# Varying a nanobody against a Burkholderiales DUF7673 protein

Our target was a DUF7673 domain-containing protein from Burkholderiales, possibly just one domain of the full protein. The site lay across a helical face and a neighbouring stretch of helix and loop.

The target sequence: MLDRPDHRAGLPTPSDEAPMSPDAIEAALTEFDTRSRQATQAGAQAFARLLKLAEERDSGQIPRIARFLAATYNGRAFKFDLFELRAVDIAISDDILCCLDALRWGRADLHTLIPDGDARVRAVIESWGLRWPDGS

The starting binder, a nanobody of 118 residues: QVQLVESGGGLVQAGGSLRLSCAASRSDVIILQIGWYRQAPGKQRELVADILGNVFITYADSVKGRFTIARDNAKNTAYLQMNSLKPEDTAVYYCNAQVLLDDFEQLWGQGTQVTVSS

Numbering runs sequentially along each chain, without any antibody scheme. On the target, the helical face ran from Arg37 to Lys52, and the neighbouring stretch from Arg107 to Arg120. The nanobody approached with all three of its binding loops, CDR1, CDR2 and CDR3.

Keep in mind that every structure and binding outcome here was predicted, and none was measured. A script made each substitution on the best design so far, which I'll call the template.

## 1. F56D

Per the model, F56D probably impaired recognition of the target. In the template, the binder's Phe56 in CDR2 lay against target Arg37, Thr40 and Arg107. You might expect an aspartate to suit those arginines, but the variant could not be placed reliably. Perhaps so short a side chain gave up the ring's surface without reaching a charged partner. The template stayed.

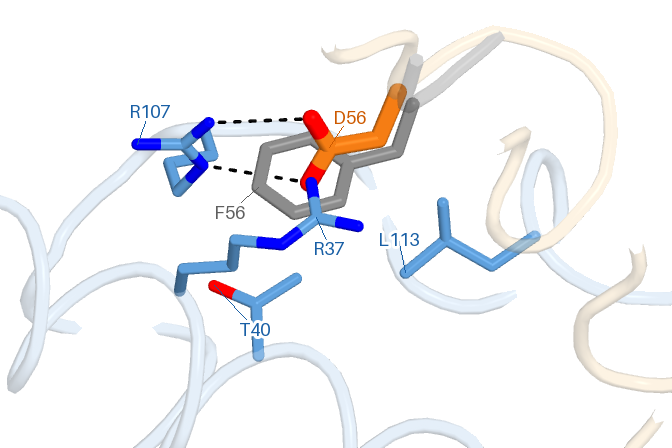
F56D, with the old side chain in gray, the new one in orange, and target Arg37, Thr40, Arg107 and Leu113 in blue. Throughout, dashed lines are the polar contacts of just the one model drawn; the text counts only contacts that most of the models share.

## 2. F104H

With F104H, the binder was predicted to bind the target far less readily. Its Phe104, in CDR3, had rested on target Gln45 and Arg49, and with histidine no dependable complex emerged. Histidine keeps a ring but is smaller and more polar, so a ring alone was apparently not enough. Phenylalanine was kept.

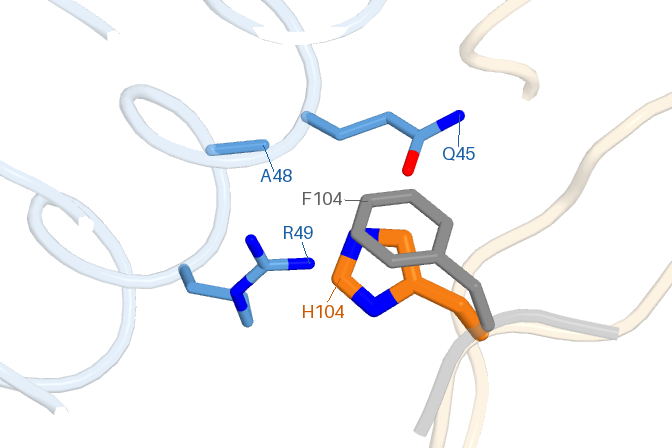
F104H laid onto the template's pose, beside target Gln45, Ala48 and Arg49.

## 3. F104A

F104A greatly weakened predicted binding to the target. Alanine removed the whole ring that had covered target Gln45 and Arg49, and again the binder's placement was uncertain. A broad nonpolar face can lie along the carbon stems of such polar residues, which a methyl group presumably could not do. The starting design remained the template.

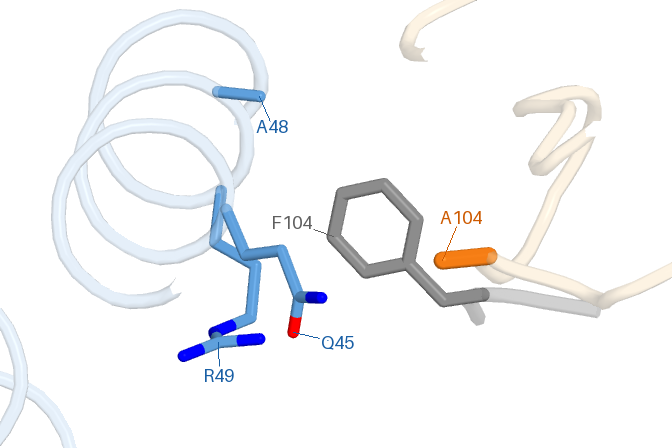
F104A superimposed on the template's pose, with target Gln45, Ala48 and Arg49.

## 4. I31W

Set against the template, the I31W variant was far inferior in predicted binding. The binder's Ile31, in CDR1, had only grazed target Pro115, so there was little direct contact to lose, yet tryptophan left no trustworthy arrangement of the pair. Its bulk may have disturbed the loop, though the contacts cannot tell us. It was dropped.

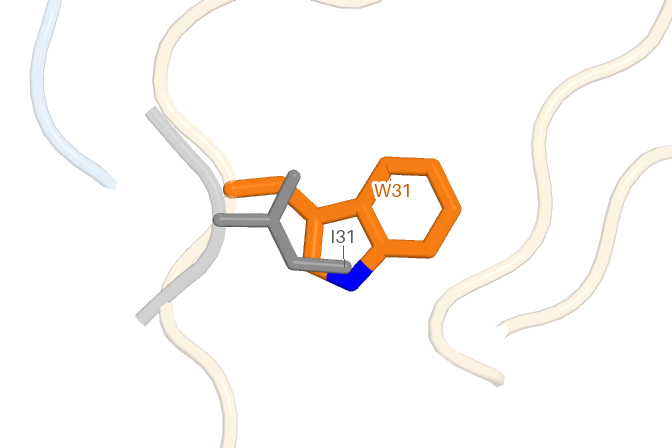
I31W, with no target residue close enough to be drawn.

## 5. I30T

Per the model, I30T probably enhanced recognition of the target. The binder's Ile30, in CDR1, had leaned on target Pro115. Threonine, also branched but carrying a hydroxyl, kept that contact and added a hydrogen bond to target Arg120, a plausible source of the gain.

Elsewhere, binder Gln33 formed a hydrogen bond to target Gln41, while binder Phe104 lost its contact with target Arg49. This variant became the template.

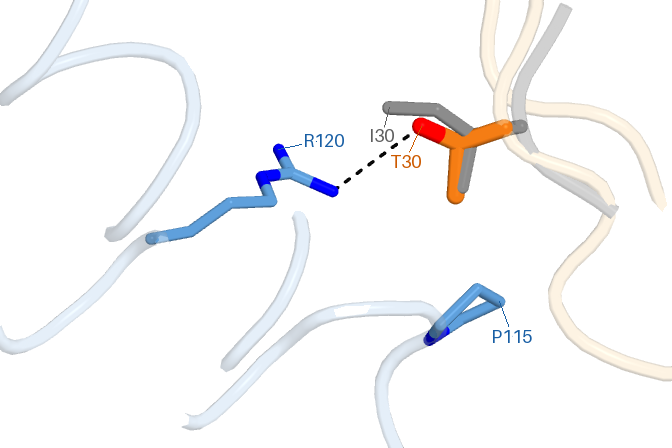
I30T beside target Pro115 and Arg120.

## 6. G53S

Carrying G53S, the binder was predicted to bind about as before. Its Gly53, in CDR2, had skimmed target residues Thr112 through Pro115, and serine settled against target Leu113.

Binder Val55 also met that leucine, the backbone of binder Leu101 hydrogen-bonded to target Lys52, and binder Asp103 formed a salt bridge with target Arg49. However, binder Thr30 came away from target Pro115, and binder Leu52 from target Thr40 and Ala44. Gains and losses seemingly cancelled, and glycine stayed.

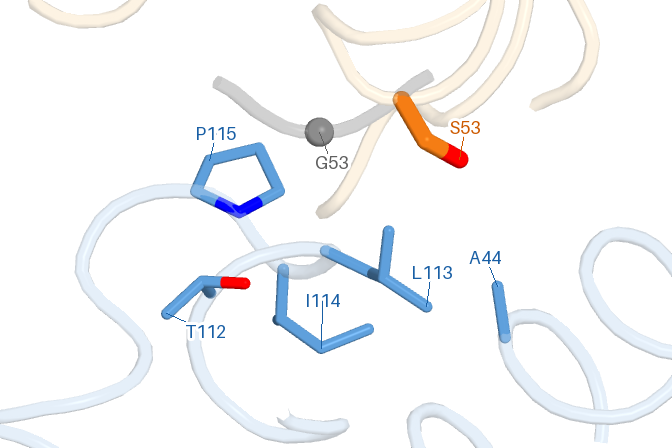
G53S among target Ala44, Thr112, Leu113, Ile114 and Pro115.

## 7. F56E

F56E left predicted binding essentially unchanged. In this template, binder Phe56 touched target Arg37, Thr40, Arg107 and Leu113. Glutamate kept the contacts with Arg107 and Leu113 and formed a salt bridge with that arginine, while binder Asp103 paired with target Arg49.

Charge pairing may have repaid the lost packing. Glutamate reaches one carbon further than aspartate, which could explain the contrast with F56D, although the templates differed too. Phenylalanine remained.

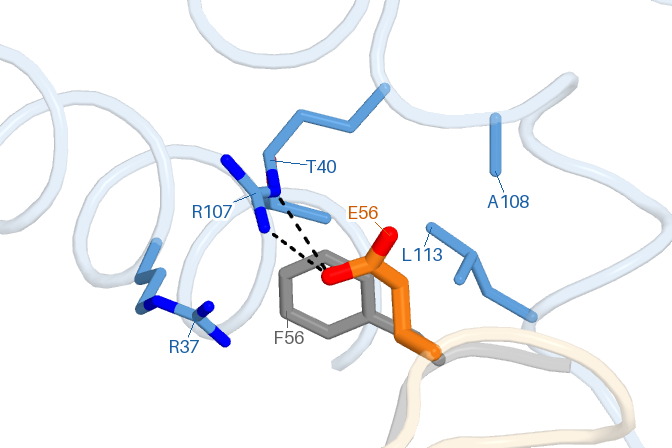
F56E with target Arg37, Thr40, Arg107, Ala108 and Leu113.

## 8. N54D

Compared with the template, the N54D variant was superior in predicted binding. The binder's Asn54, in CDR2, had made a backbone-to-backbone hydrogen bond with target Thr112. Aspartate preserved it, nestled against target Pro115 and hydrogen-bonded to the backbone of target Asp116.

Notice that this brought negative charges close together, which is normally unfavorable. The closer fit to the target loop apparently outweighed any repulsion. The template now carried I30T+N54D.

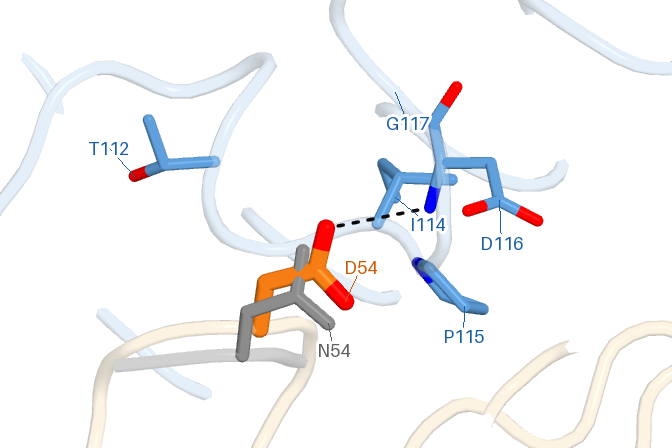
N54D beside target Thr112, Ile114, Pro115, Asp116 and Gly117.

## 9. T30A

According to the model, T30A probably impaired recognition of the target. Binder Thr30 had touched target Pro115 and hydrogen-bonded to Arg120, whereas alanine held no consistent contact. Binder Leu100 also slipped away from target Arg49. This supported the idea that threonine contributed something beyond being smaller than isoleucine, and it stayed in the template.

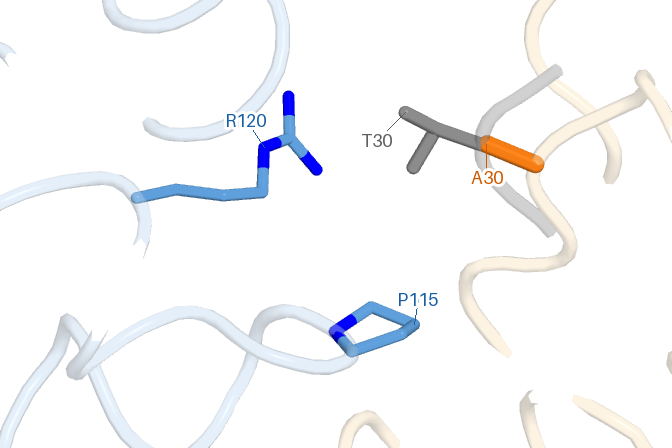
T30A near target Pro115 and Arg120.

## 10. I31V

With I31V, the binder was predicted to bind the target more readily. Valine, like isoleucine before it, merely brushed target Pro115, so the contacts did not explain the gain. Taken with the tryptophan result, it may mean that CDR1 sat better with a compact side chain here. The template became I30T+I31V+N54D.

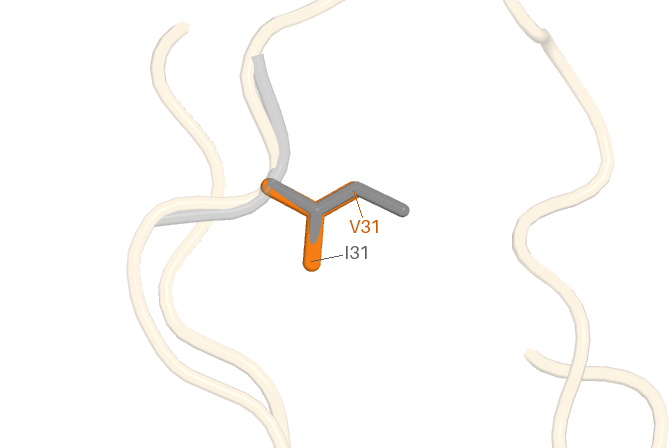
I31V, with no target residue within drawing distance.

## 11. D54R

D54R sharply weakened predicted binding. Binder Asp54 had engaged target Thr112, Pro115 and Asp116. Arginine might seem a natural partner for that acidic residue, but it made no lasting contact with the target.

Binder Val55, Phe56 and framework Arg71 also lost their respective contacts with target Thr112, Leu113 and Pro115. New packing of binder Gln33 against target Gln41, and binder Phe56 against target Arg37, did not compensate. Arginine was probably too long for this snug spot, and aspartate was retained.

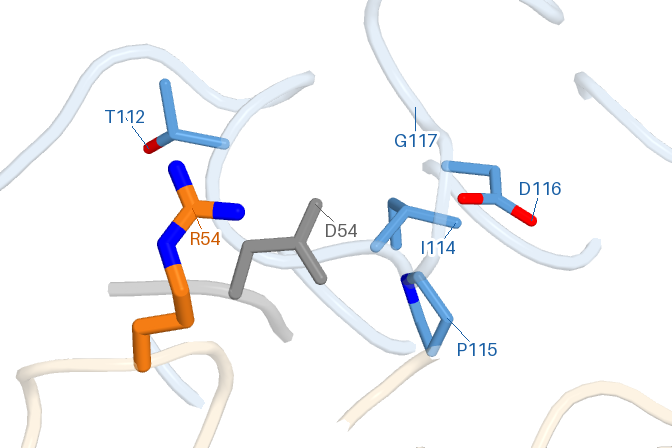
D54R with target Thr112, Ile114, Pro115, Asp116 and Gly117.

## 12. L100I

Set against the template, the L100I variant was inferior in modelled binding. The binder's Leu100, in CDR3, had fitted against target Ala48, Arg49 and Lys52, while isoleucine only just reached Ala48 and Lys52. These side chains are isomers, so branching nearer the backbone probably spoiled the fit.

Binder Gln98 and Phe104 gained contacts with target Gln45 and Arg49 respectively, and the backbone of binder Leu101 hydrogen-bonded to target Lys52. That was not enough, and leucine stayed.

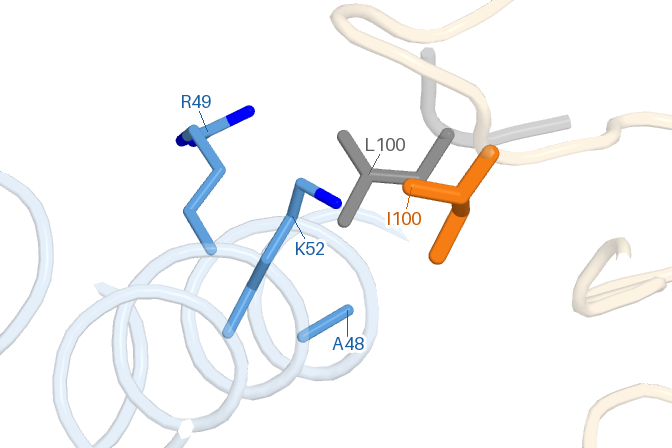
L100I beside target Ala48, Arg49 and Lys52.

## 13. L32W

Per the model, L32W probably impaired recognition severely. The binder's Leu32, in CDR1, had bridged both parts of the site, touching target Ala44 and Gln45 on the helix and Ile114 in the loop. With tryptophan, no reliable complex was predicted. The likely reading is that leucine already filled this space, leaving no room for a double ring. The template was unchanged.

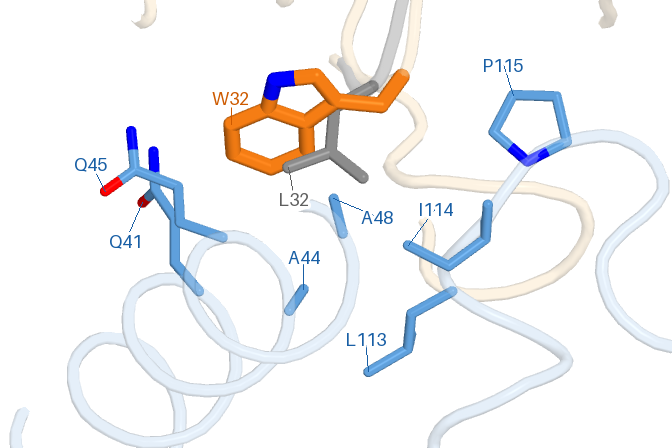
L32W among target Gln41, Ala44, Gln45, Ala48, Leu113, Ile114 and Pro115.

## 14. T30Q

Given T30Q, the binder was expected to bind less readily. Like threonine, glutamine touched target Pro115 and hydrogen-bonded to Arg120, so the local contacts did not explain the decline. Further away, binder Leu100 lost target Arg49, while the backbone of binder Leu101 gained a hydrogen bond to target Lys52. A longer, more flexible side chain may cost more to hold in place. Threonine was kept.

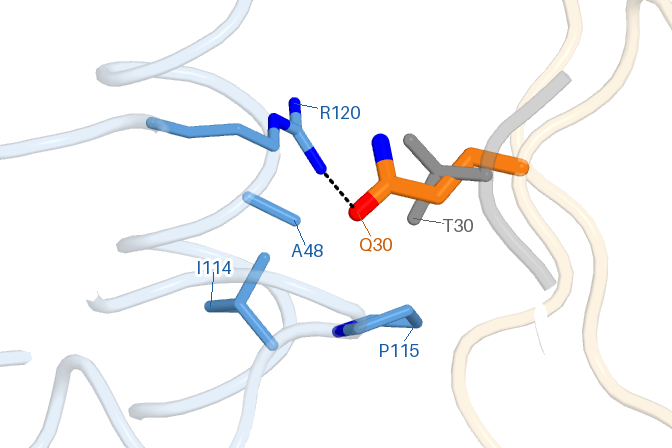
T30Q with target Ala48, Ile114, Pro115 and Arg120.

## 15. F104S

F104S weakened computed binding to the target. In this template, binder Phe104 lay over target Gln45 and Ala48, and serine managed only a glancing touch on Gln45. Binder Gln98 moved against that glutamine, and the backbone of binder Leu101 hydrogen-bonded to target Lys52, but these apparently could not replace the ring's nonpolar surface. The variant was set aside.

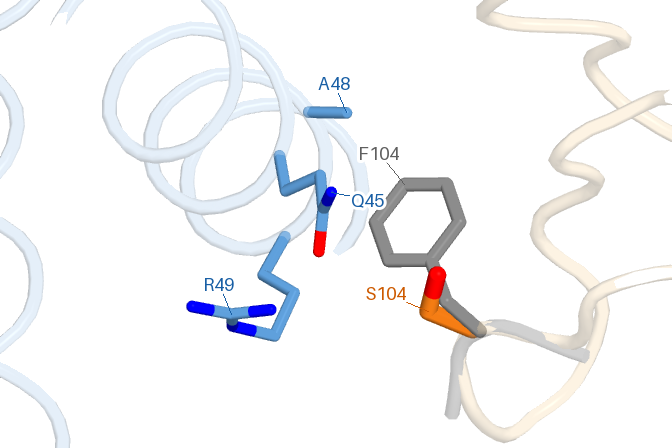
F104S near target Gln45, Ala48 and Arg49.

## 16. F104N

Compared with the template, the F104N variant was inferior in predicted binding. Asparagine kept phenylalanine's contact with target Gln45 but gave up Ala48, which binder Leu32 now touched. Like histidine, alanine and serine, it offered less nonpolar surface, the likeliest common cause. Serine and asparagine cost less than histidine and alanine had, but on a different template, so we cannot rank them directly. Phenylalanine stayed.

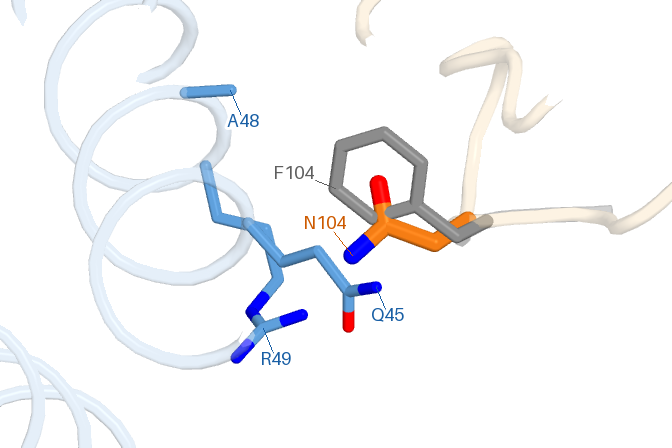
F104N beside target Gln45, Ala48 and Arg49.

## 17. L52I

Per the model, L52I probably left recognition of the target intact. The binder's Leu52, in CDR2, had contacted target Gln41, Ala44 and Leu113. Isoleucine let go of Ala44 but held the rest, and binder Gln33 gained packing against target Gln41. This position seemed more forgiving of a shifted branch than position 100. With no clear gain, the template kept leucine.

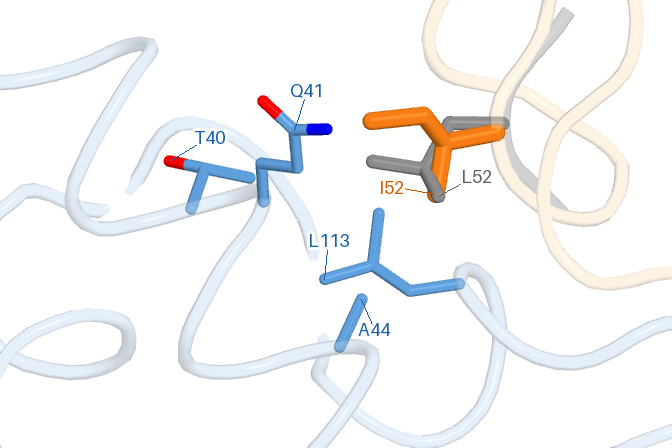
L52I with target Thr40, Gln41, Ala44 and Leu113.

## 18. L100K

With L100K, the binder was predicted to bind far less readily. Where leucine had sat against target Ala48, Arg49 and Lys52, lysine scarcely reached Lys52. The hydrogen bond from binder Thr30 to target Arg120 disappeared as well. Lysine probably both sacrificed nonpolar packing and brought a positive charge to an already positive patch. It was not carried forward.

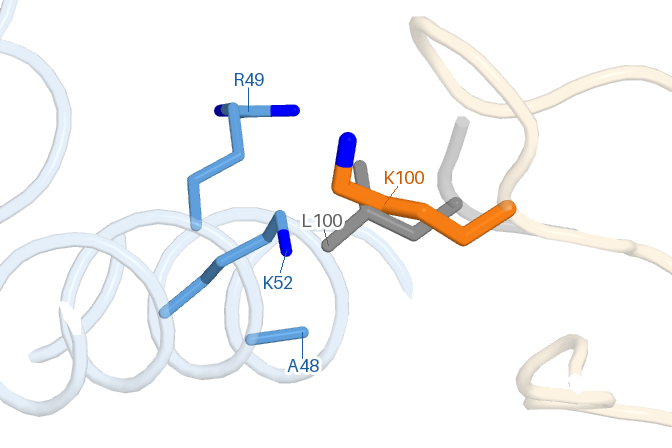
L100K beside target Ala48, Arg49 and Lys52.

## The resulting design and what the predictions favored

The best design overall was I30T+I31V+N54D. Its predicted binding was far better than that of the starting nanobody, and its interface was modelled with confidence.

Its sequence: QVQLVESGGGLVQAGGSLRLSCAASRSDVTVLQIGWYRQAPGKQRELVADILGDVFITYADSVKGRFTIARDNAKNTAYLQMNSLKPEDTAVYYCNAQVLLDDFEQLWGQGTQVTVSS

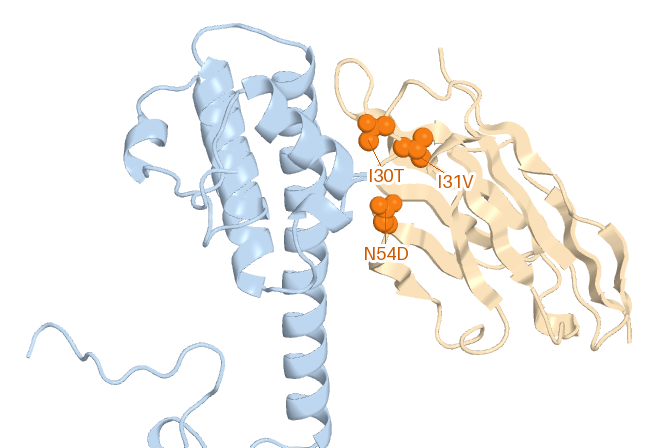
The whole final complex, with the target in pale blue, the binder in pale orange and the I30T+I31V+N54D side chains as orange spheres.

So what did this target want? Along its helical face, the predictions favored well-fitted nonpolar side chains at binder positions 32, 52, 100 and 104, despite the charged residues nearby. That meant leucine at 32 and 100, leucine or isoleucine at 52, and phenylalanine at 104. At binder position 56, either phenylalanine or a glutamate reaching target Arg107 served.

Around target Pro115, they favored compact binder residues: threonine at 30 to hydrogen-bond with target Arg120, valine at 31, and aspartate at 54 to fit the loop's backbone. Binder Gln33, Thr58, Asn73 and Asp103 added polar links to target Gln41, Arg37, Asp116 and Arg49 respectively, though those positions were never varied.

The predictions argued against tryptophan at binder positions 31 and 32, alanine or glutamine at 30, aspartate at 56, isoleucine or lysine at 100, and smaller or more polar residues at 104. And as arginine at 54 suggested, they did not reward an opposite charge when the side chain carrying it failed to fit.